The starting design was a 73-residue helical minibinder set against PhoE, a broad specificity phosphatase from Microbulbifer. All structures and binding outcomes described here were computed, and none was measured.

Target sequence: MTKILLIRHGEAAKGPDIPDPELTALGHKQAENLAREFAAESPIALVSSPKLRTQQTARPLAKVWRRPIALEAAVTEIPSPSHIPLQKRAAWIRLLLESDWDENDAQQVAWRRGVLEYLLTLEQDTAVFCHFMVINSVVAHIRNHRKIQQFRPDYTSVTELCLKGGALELVRLGKEKSSRIL

Starting design: MREEGVELLMEKYGLSEEQAKELFDFGVKHYSNYALIKEFLKELAKRAGKSFEEVKEAYKDLYYNYIYYYDVI

This is the structural model for those sequences.
Amino acid sequence: MTKILLIRHGEAAKGPDIPDPELTALGHKQAENLAREFAAESPIALVSSPKLRTQQTARPLAKVWRRPIALEAAVTEIPSPSHIPLQKRAAWIRLLLESDWDENDAQQVAWRRGVLEYLLTLEQDTAVFCHFMVINSVVAHIRNHRKIQQFRPDYTSVTELCLKGGALELVRLGKEKSSRIL
Amino acid sequence: MREEGVELLMEKYGLSEEQAKELFDFGVKHYSNYALIKEFLKELAKRAGKSFEEVKEAYKDLYYNYIYYYDVI
């Protein structure tokens, strides 16, 4: 049995011209809080998407645990279709979250397959710093459920999986984004 | 998204087109800074001749229908 933690990155900067945004000040505080919550836990392997925001979220915990961060391209955020300009990515996400997985293009299908194939290769307890859509794609797979959005993982939320007998099992969903916005 | 959000603010909440564009753009840029958003909403309410609560409700509606999806990325 292998424990897998899917950890959503902290809050990142937004902008139509920022392809790989960094954490905000709040995002860095969220990453520090996560490291504090895990400080007494036994260290496990640390893996991050290649995006800056996931790497930056992993860094405080990596420092506390004295563990390196391995980069894994398979757990990067869902790519938008090439015809969607960066400025329209949020509109595409809205349509995506209201649809089913089988309504996606070959690119998104291949991306999702890559996420699942990577997680099935893990042989040791691993914390994977990744993204909203990565987490939802995995939860939807485990539930055998067609809808893309399964829940709203909050920044630095921890969704726990178990890999047993070549199959992923959902142990616990991470905390969801609060309805409070002011 | 922007055009739809601007239309929501104008039709449901009675903001001018310019005020609606301003609120949408400010919200997308600053939604995680609660204090800054709150200050902006108070100032917008004065300029729009509306209560803070009216503009706060308009912003909440705008957030859950449109701004949220900028937060997912």
């Amino acid at each position: 049995m292998t424990k897998i933690l899917l950890i959503r990155h902290g809050e990142a900067a937004k902008g139509p011209d920022i392809p790989d945004p960094e954490l905000t000040a709040l995002g860095h505080k969220q990453a520090e809080n996560l490291a504090r919550e895990f400080a007494a836990e036994s260290p496990i392997a640390l893996v991050s998407s290649p995006k800056l925001r996931t790497q930056q979220t992993a860094r405080p915990l990596a420092k506390v645990w004295r563990r390196p961060i391995a980069l894994e391209a398979a757990v990067t955020e869902i790519p938008s279709p090439s015809h969607i300009p960066l400025q329209k990515r949020a509109a595409w996400i809205r349509l995506l979250l209201e649809s089913d997985w089988d309504e996606n293009d070959a690119q998104q299908v291949a991306w999702r397959r890559g996420v699942l194939e990577y997680l099935l290769t893990l042989e040791q307890d691993t914390a994977v710093f990744c993204h909203f859509m990565v987490i939802n794609s995995v939860v939807a797979h485990i539930r055998n459920h067609r809808k893309i959005q399964q829940f709203r993982p909050d920044y630095t939320s921890v969704t726990e999986l178990c890999l047993k007998g070549g199959a992923l099992e959902l142990v616990r969903l991470g905390k969801e984004k609060s309805s409070r916005i002011l | 998204m922007r055009e739809e959000g601007v239309e929501l603010l104008m039709e449901k909440y009675g903001l001018s087109e310019e005020q609606a564009k301003e609120l949408f753009d400010f919200g997308v840029k600053h939604y995680s800074n609660y204090a800054l958003i709150k200050e902006f909403l108070k100032e917008l309410a004065k300029r729009a001749g509306k209560s803070f609560e009216e503009v706060k409700e308009a912003y909440k509606d705008l957030y859950y229908n449109y701004i949220y999806y900028y937060d997912v990325i």

The binder leaned mainly on its fourth helix and the short tail beyond it. Its Tyr59, Lys60, Tyr63 and Tyr64 gathered around Ile181 in the target's C-terminal loop, joined by Tyr34 from the third helix. Binder Tyr69 and Val72 rested against the target helix bearing Ile93 and Leu97, while binder Asp71 formed a salt bridge with target Lys177. This design was the first template, meaning the best design so far, from which each candidate was made and against which it was judged.

The first candidate combined Ser32Lys with Tyr59Met and was predicted to destabilize the complex. In the template, Ser32 had hydrogen-bonded to target Glu11 from a loop, and Tyr59 had touched target Ile181. The candidate could not be placed reliably, so its contacts offered no explanation.

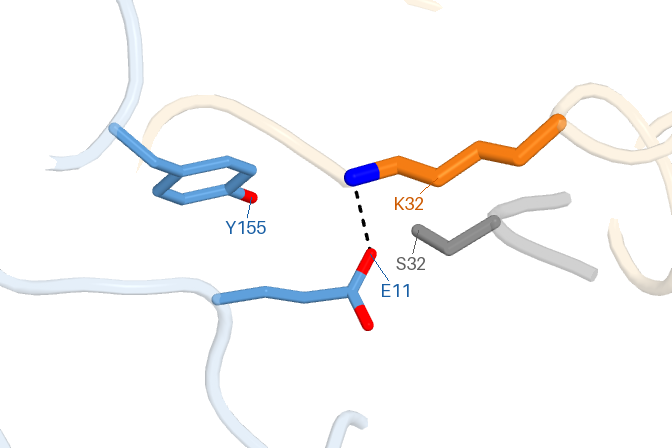
Ser32Lys near target Glu11 and Tyr155, with the old side chain in gray, the new one in orange and target residues in blue. Dashes in these pictures mark polar contacts in a single prediction; a bond that most other predictions lack is treated as absent in the text.

Tyr59Glu left the predicted stability about the same. The glutamate traded the ring's contact with target Ile181 for a salt bridge to target Arg180, which may have offset the loss. The template was retained.

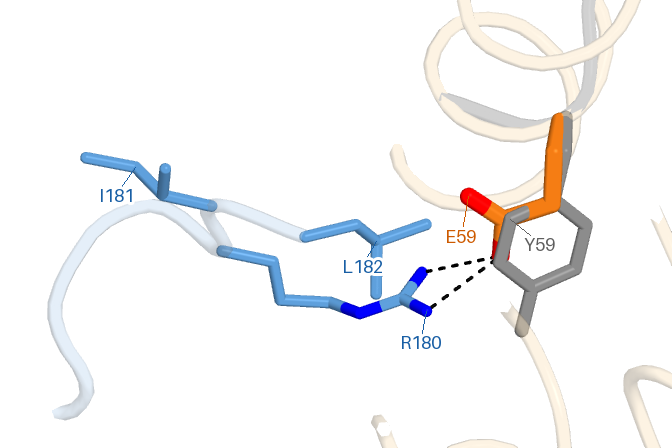
Tyr59Glu beside target Arg180, Ile181 and Leu182.

Together, Ala35Asp and Ile73Gln were predicted to stabilize the complex. Position 35, in the third helix, had no lasting target contact before or after. At the binder's tip, Gln73 still lay against target Arg89 and Ile93 but added a hydrogen bond to Arg89, and its backbone switched from target Arg53 to His9. An amide plausibly suited these polar surroundings, although neither substitution was tested alone. Both entered the template.

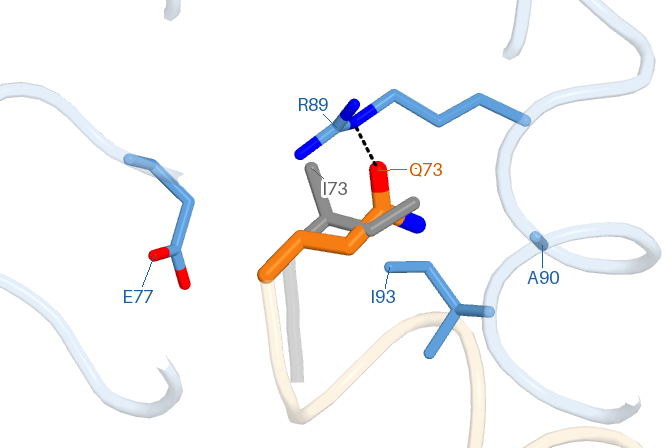
Ile73Gln among target Glu77, Arg89, Ala90 and Ile93.

A candidate carrying Tyr31Ala and Tyr63Ala was predicted to destabilize the complex. Tyr31 had hydrogen-bonded to target Lys14, while Tyr63 had bonded to target Arg152 and leaned on Ile181. Neither alanine kept a steady contact, probably for lack of reach, and the pair was dropped.

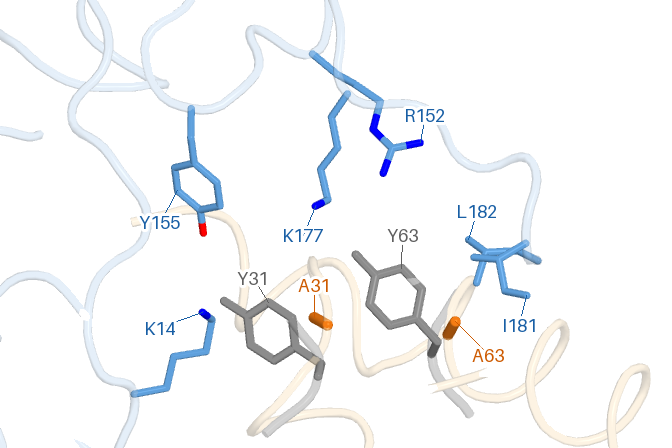
Tyr31Ala and Tyr63Ala with target Lys14, Arg152 and Ile181.

Pairing Leu41Met with Asp71Glu was predicted to destabilize the complex. Met41 lost the leucine's contact with target Leu182. Glu71 kept the salt bridge to target Lys177 but gave up the one to Arg152, along with hydrogen bonding to Tyr155. The longer acid may have fitted poorly, though its effect could not be separated from that of Met41.

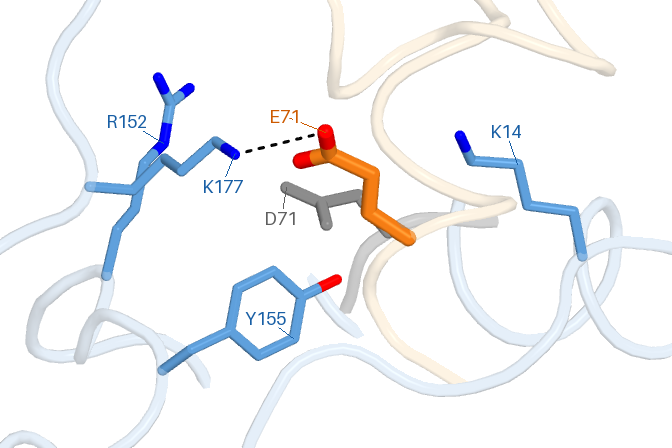
Asp71Glu among target Lys14, Arg152, Tyr155 and Lys177.

Tyr31Gln was predicted to stabilize the complex and was carried forward. In its loop, the glutamine still touched target Lys14, without the tyrosine's hydrogen bond. Meanwhile binder Asp71 gained contact with that lysine and a salt bridge to target Arg8. A slimmer side chain may have let the aspartate settle among these positive charges.

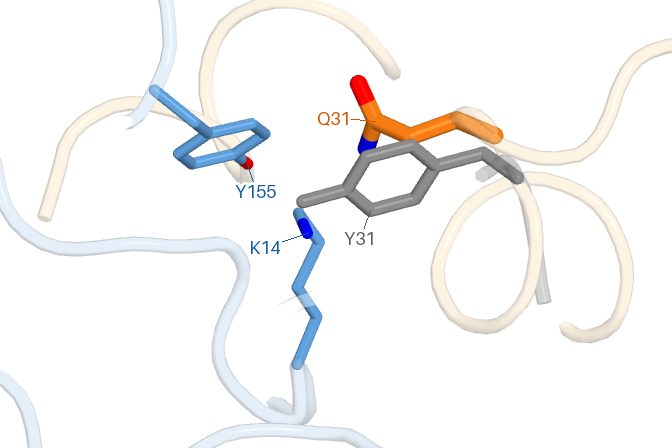
Tyr31Gln beside target Lys14 and Tyr155.

Early in the third helix, Tyr34Pro was predicted to stabilize the complex. Proline preserved the contacts with target Ile181 and Leu182 and also reached Arg180, which now formed a salt bridge with binder Asp35. Proline is often tolerated in a helix's first turn, and its compact ring may have let the target loop approach more closely. This candidate became the template.

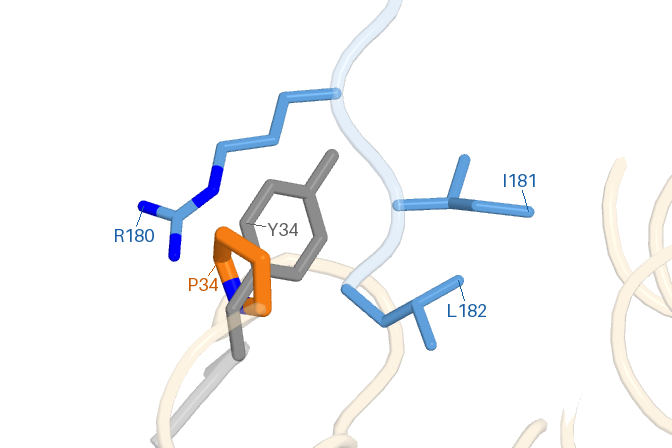
Tyr34Pro against target Arg180, Ile181 and Leu182.

Tyr59Ile was predicted to destabilize the complex greatly. Isoleucine still met target Ile181, but binder Pro34 lost its hold on the target stretch from Arg180 to Leu182. The cost seemed to lie in a rearrangement of the surrounding patch, showing that a substitution can keep its own contact while disturbing others.

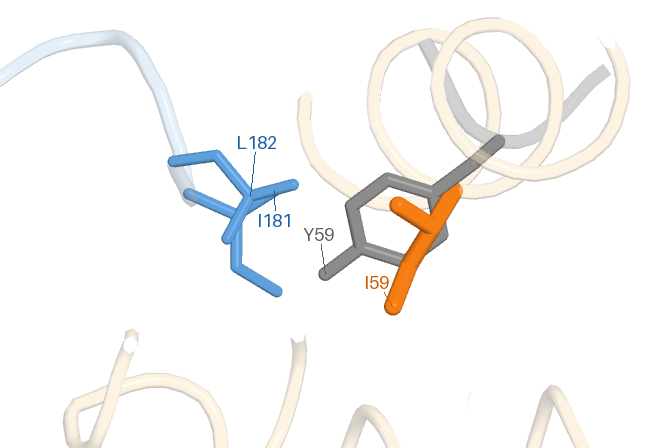
Tyr59Ile beside target Ile181 and Leu182.

The combination of Val28Ser and Leu41Ser was predicted to destabilize the complex severely. Before and after, these positions only grazed target Lys14 and Leu182, respectively, so direct contacts explained little. Small polar residues in place of hydrophobic ones may have loosened the packing of the binder's second and third helices.

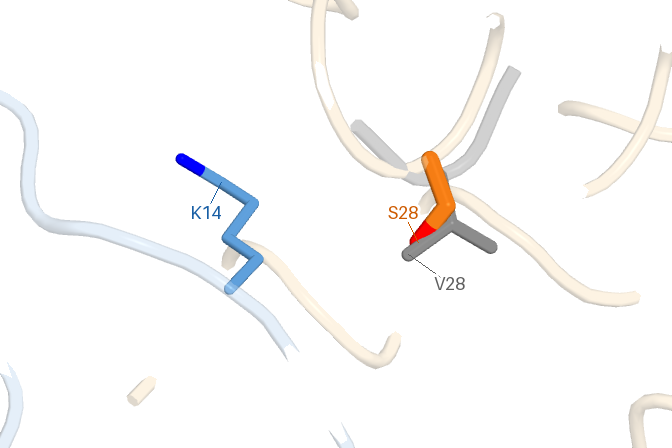
Val28Ser near target Lys14.

With Tyr68Ile, predicted stability was essentially unchanged, and the template kept its tyrosine. Isoleucine stayed against target Arg152 but could not hydrogen-bond to Gln149. That bond was either dispensable or balanced by gains elsewhere, such as a salt bridge from binder Asp71 to target Arg8.

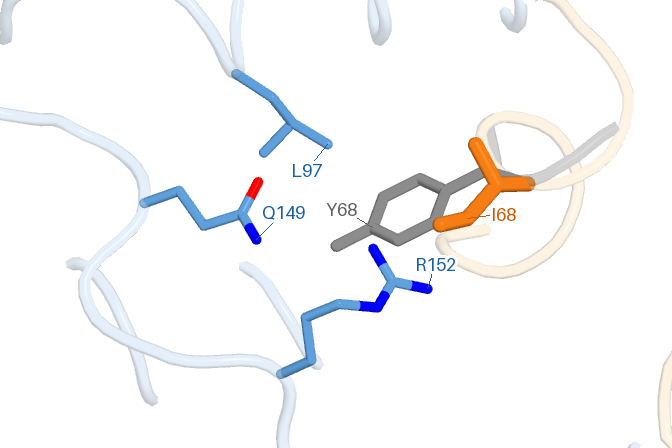
Tyr68Ile among target Leu97, Gln149 and Arg152.

Asp35Glu with Gln73Met was predicted to destabilize the complex strongly. Glu35 preserved the salt bridge to target Arg180. In this template, Gln73 had nestled against target His9, Ala12 and Lys14, hydrogen-bonding to Tyr155 and the backbone of Ala13. Methionine, lacking the amide, lay against target Arg89 and Ala90 instead. Losing that polar network was a plausible cause, though both substitutions may have contributed.

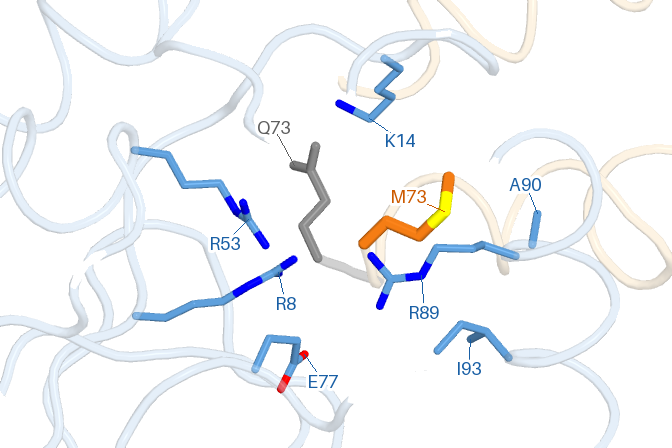
Gln73Met with target Lys14, Arg53, Arg89 and Ala90.

Introduced together, Lys60Gly and Tyr66Phe were predicted to destabilize the complex by a wide margin. Lys60 had lain along target Ile181 and Leu182, whereas glycine hardly reached Ile181. Either ring at position 66 only brushed target Arg94. Glycine could both remove packing surface and weaken the fourth helix, but it was not tested alone.

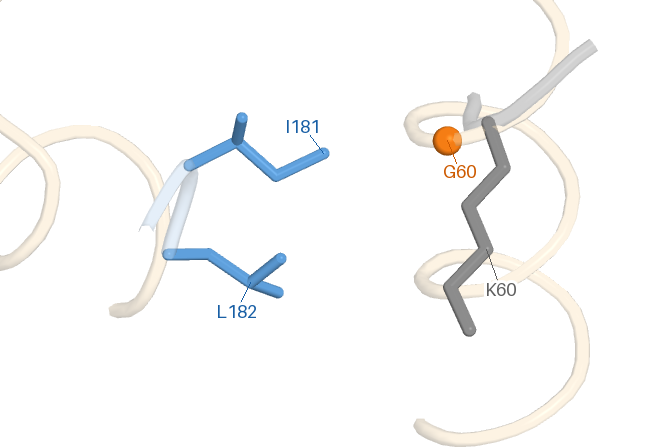
Lys60Gly beside target Ile181 and Leu182.

The candidate with Lys38Val and Lys60Trp was predicted to destabilize the complex greatly. Val38 kept the contact with target Leu182, while Trp60 left target Ile181 and spread over Ser179, Arg180 and Leu182. Binder Pro34 lost touch with the latter two, suggesting that the pair displaced the target loop.

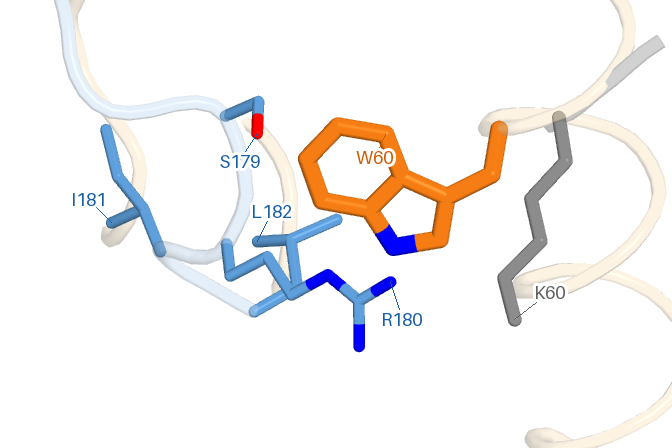
Lys60Trp against target Ser179, Arg180, Ile181 and Leu182.

On its own, Tyr59Met was predicted to destabilize the complex sharply. Methionine stayed against target Ile181, but binder Pro34 slipped away from target Arg180 and Ile181, and binder Asp35 lost its salt bridge to Arg180. As with isoleucine, hydrophobic contact alone seemed unable to replace the ring in keeping this patch in place.

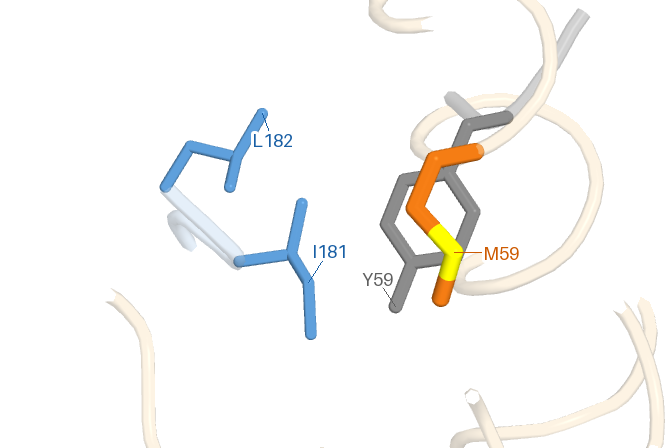
Tyr59Met beside target Ile181 and Leu182.

In the fourth helix, Asn65Glu was predicted to destabilize the complex. A backbone hydrogen bond to target Arg94 gave way to a salt bridge, but binder Gln73 lost hydrogen bonds to target His131 and Tyr155. The new charge pair apparently did not repay the disturbance at the tail.

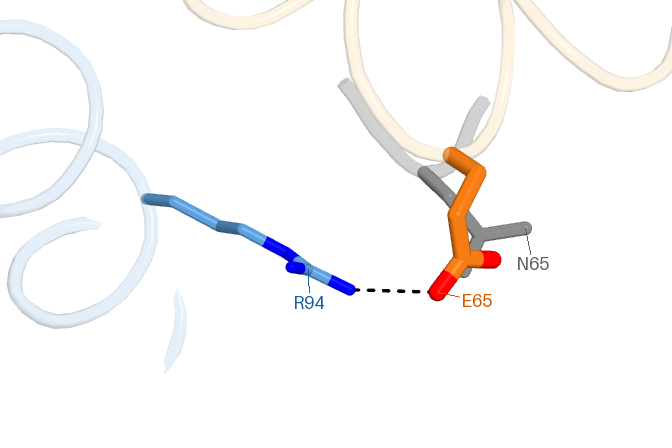
Asn65Glu beside target Arg94.

Lys56Thr plus Tyr70Arg was predicted to destabilize the complex severely. In the template, Lys56 had touched target Leu182 and Tyr70 had covered target Ala90. No dependable bound arrangement emerged for the candidate, leaving the cause unresolved.

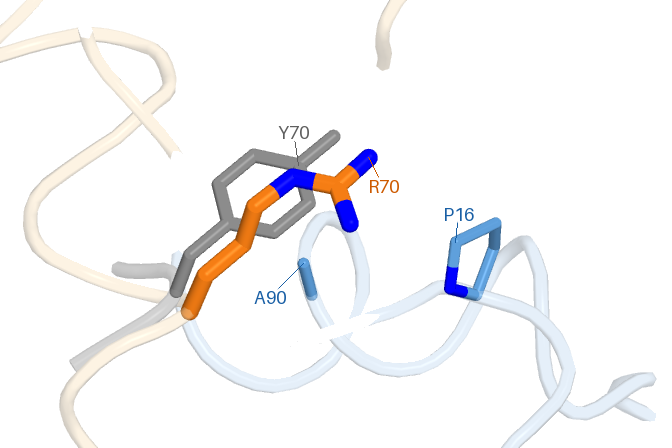
Tyr70Arg near target Pro16 and Ala90.

Asp71Val was predicted to destabilize the complex strongly. The aspartate had formed salt bridges with target Lys14, Arg152 and Lys177 and a hydrogen bond with Tyr155. Valine retained only the backbone bond to target Arg8 and contact with Lys177. This single substitution suggested that the basic pocket needed a negative charge.

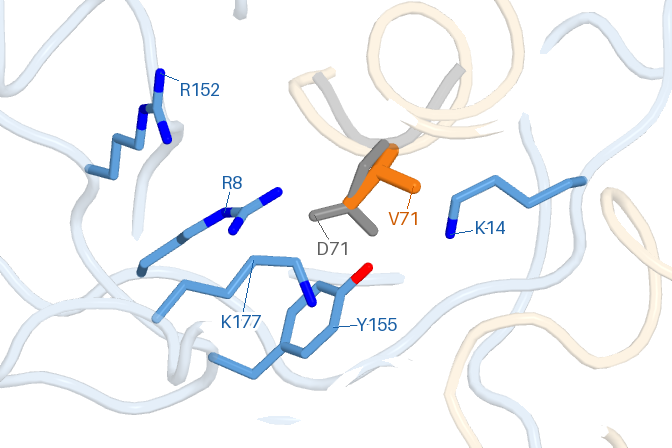
Asp71Val among target Arg8, Lys14, Arg152, Tyr155 and Lys177.

A candidate bearing Tyr59Arg was predicted to destabilize the complex greatly. Arginine merely skimmed target Ile181 and Leu182, and binder Pro34 and Asp35 both parted from target Arg180. Tyrosine may have helped position this loop, a role for which glutamate, in the starting design, perhaps compensated through its own salt bridge.

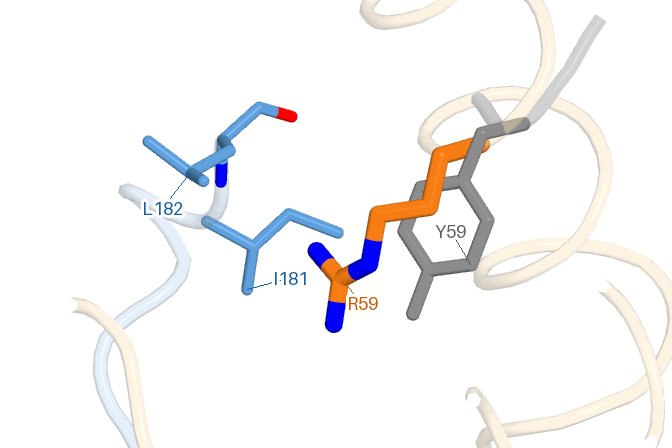
Tyr59Arg beside target Ile181 and Leu182.

The best design overall was the template established by Tyr34Pro, which also carried Tyr31Gln, Ala35Asp and Ile73Gln. It was predicted to form a far more stable complex than the starting design.

Final design: MREEGVELLMEKYGLSEEQAKELFDFGVKHQSNPDLIKEFLKELAKRAGKSFEEVKEAYKDLYYNYIYYYDVQ

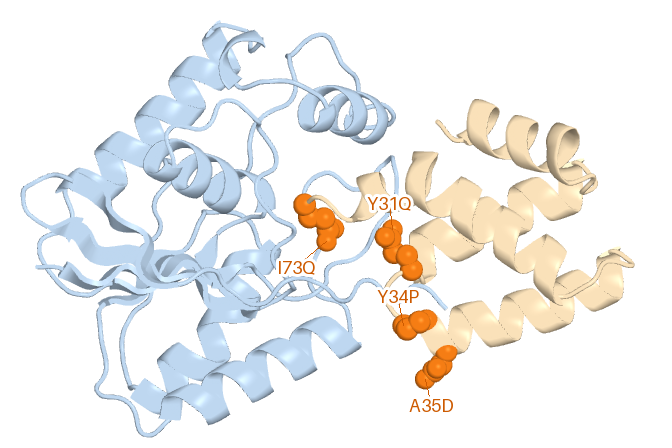
The whole final complex, with the target in pale blue, the binder in pale orange and side chains that differ from the start as orange spheres.

The predictions favored a binder that satisfied two different surfaces. At the target's basic pocket, they favored a short acid at binder position 71, a hydrogen-bonding amide at 73 and glutamine over tyrosine at 31. Along the target's C-terminal loop, they favored compact Pro34, with Asp35 facing target Arg180 and with Tyr59, Lys60 and Tyr63 surrounding target Ile181. Binder Tyr69, Tyr70 and Val72 supplied further packing against a target helix, though their individual worth was untested, and position 68 accepted either tyrosine or isoleucine.

The clearest things to avoid were removing the charge at binder position 71, placing isoleucine, methionine or arginine at 59, and adding an acid at 65. Paired substitutions also argued, less directly, against glycine or tryptophan at 60, methionine at 73 and serines at 28 and 41. Across the series, a new local contact was no guarantee of better predicted binding when the tail or the grip on the target loop was disturbed.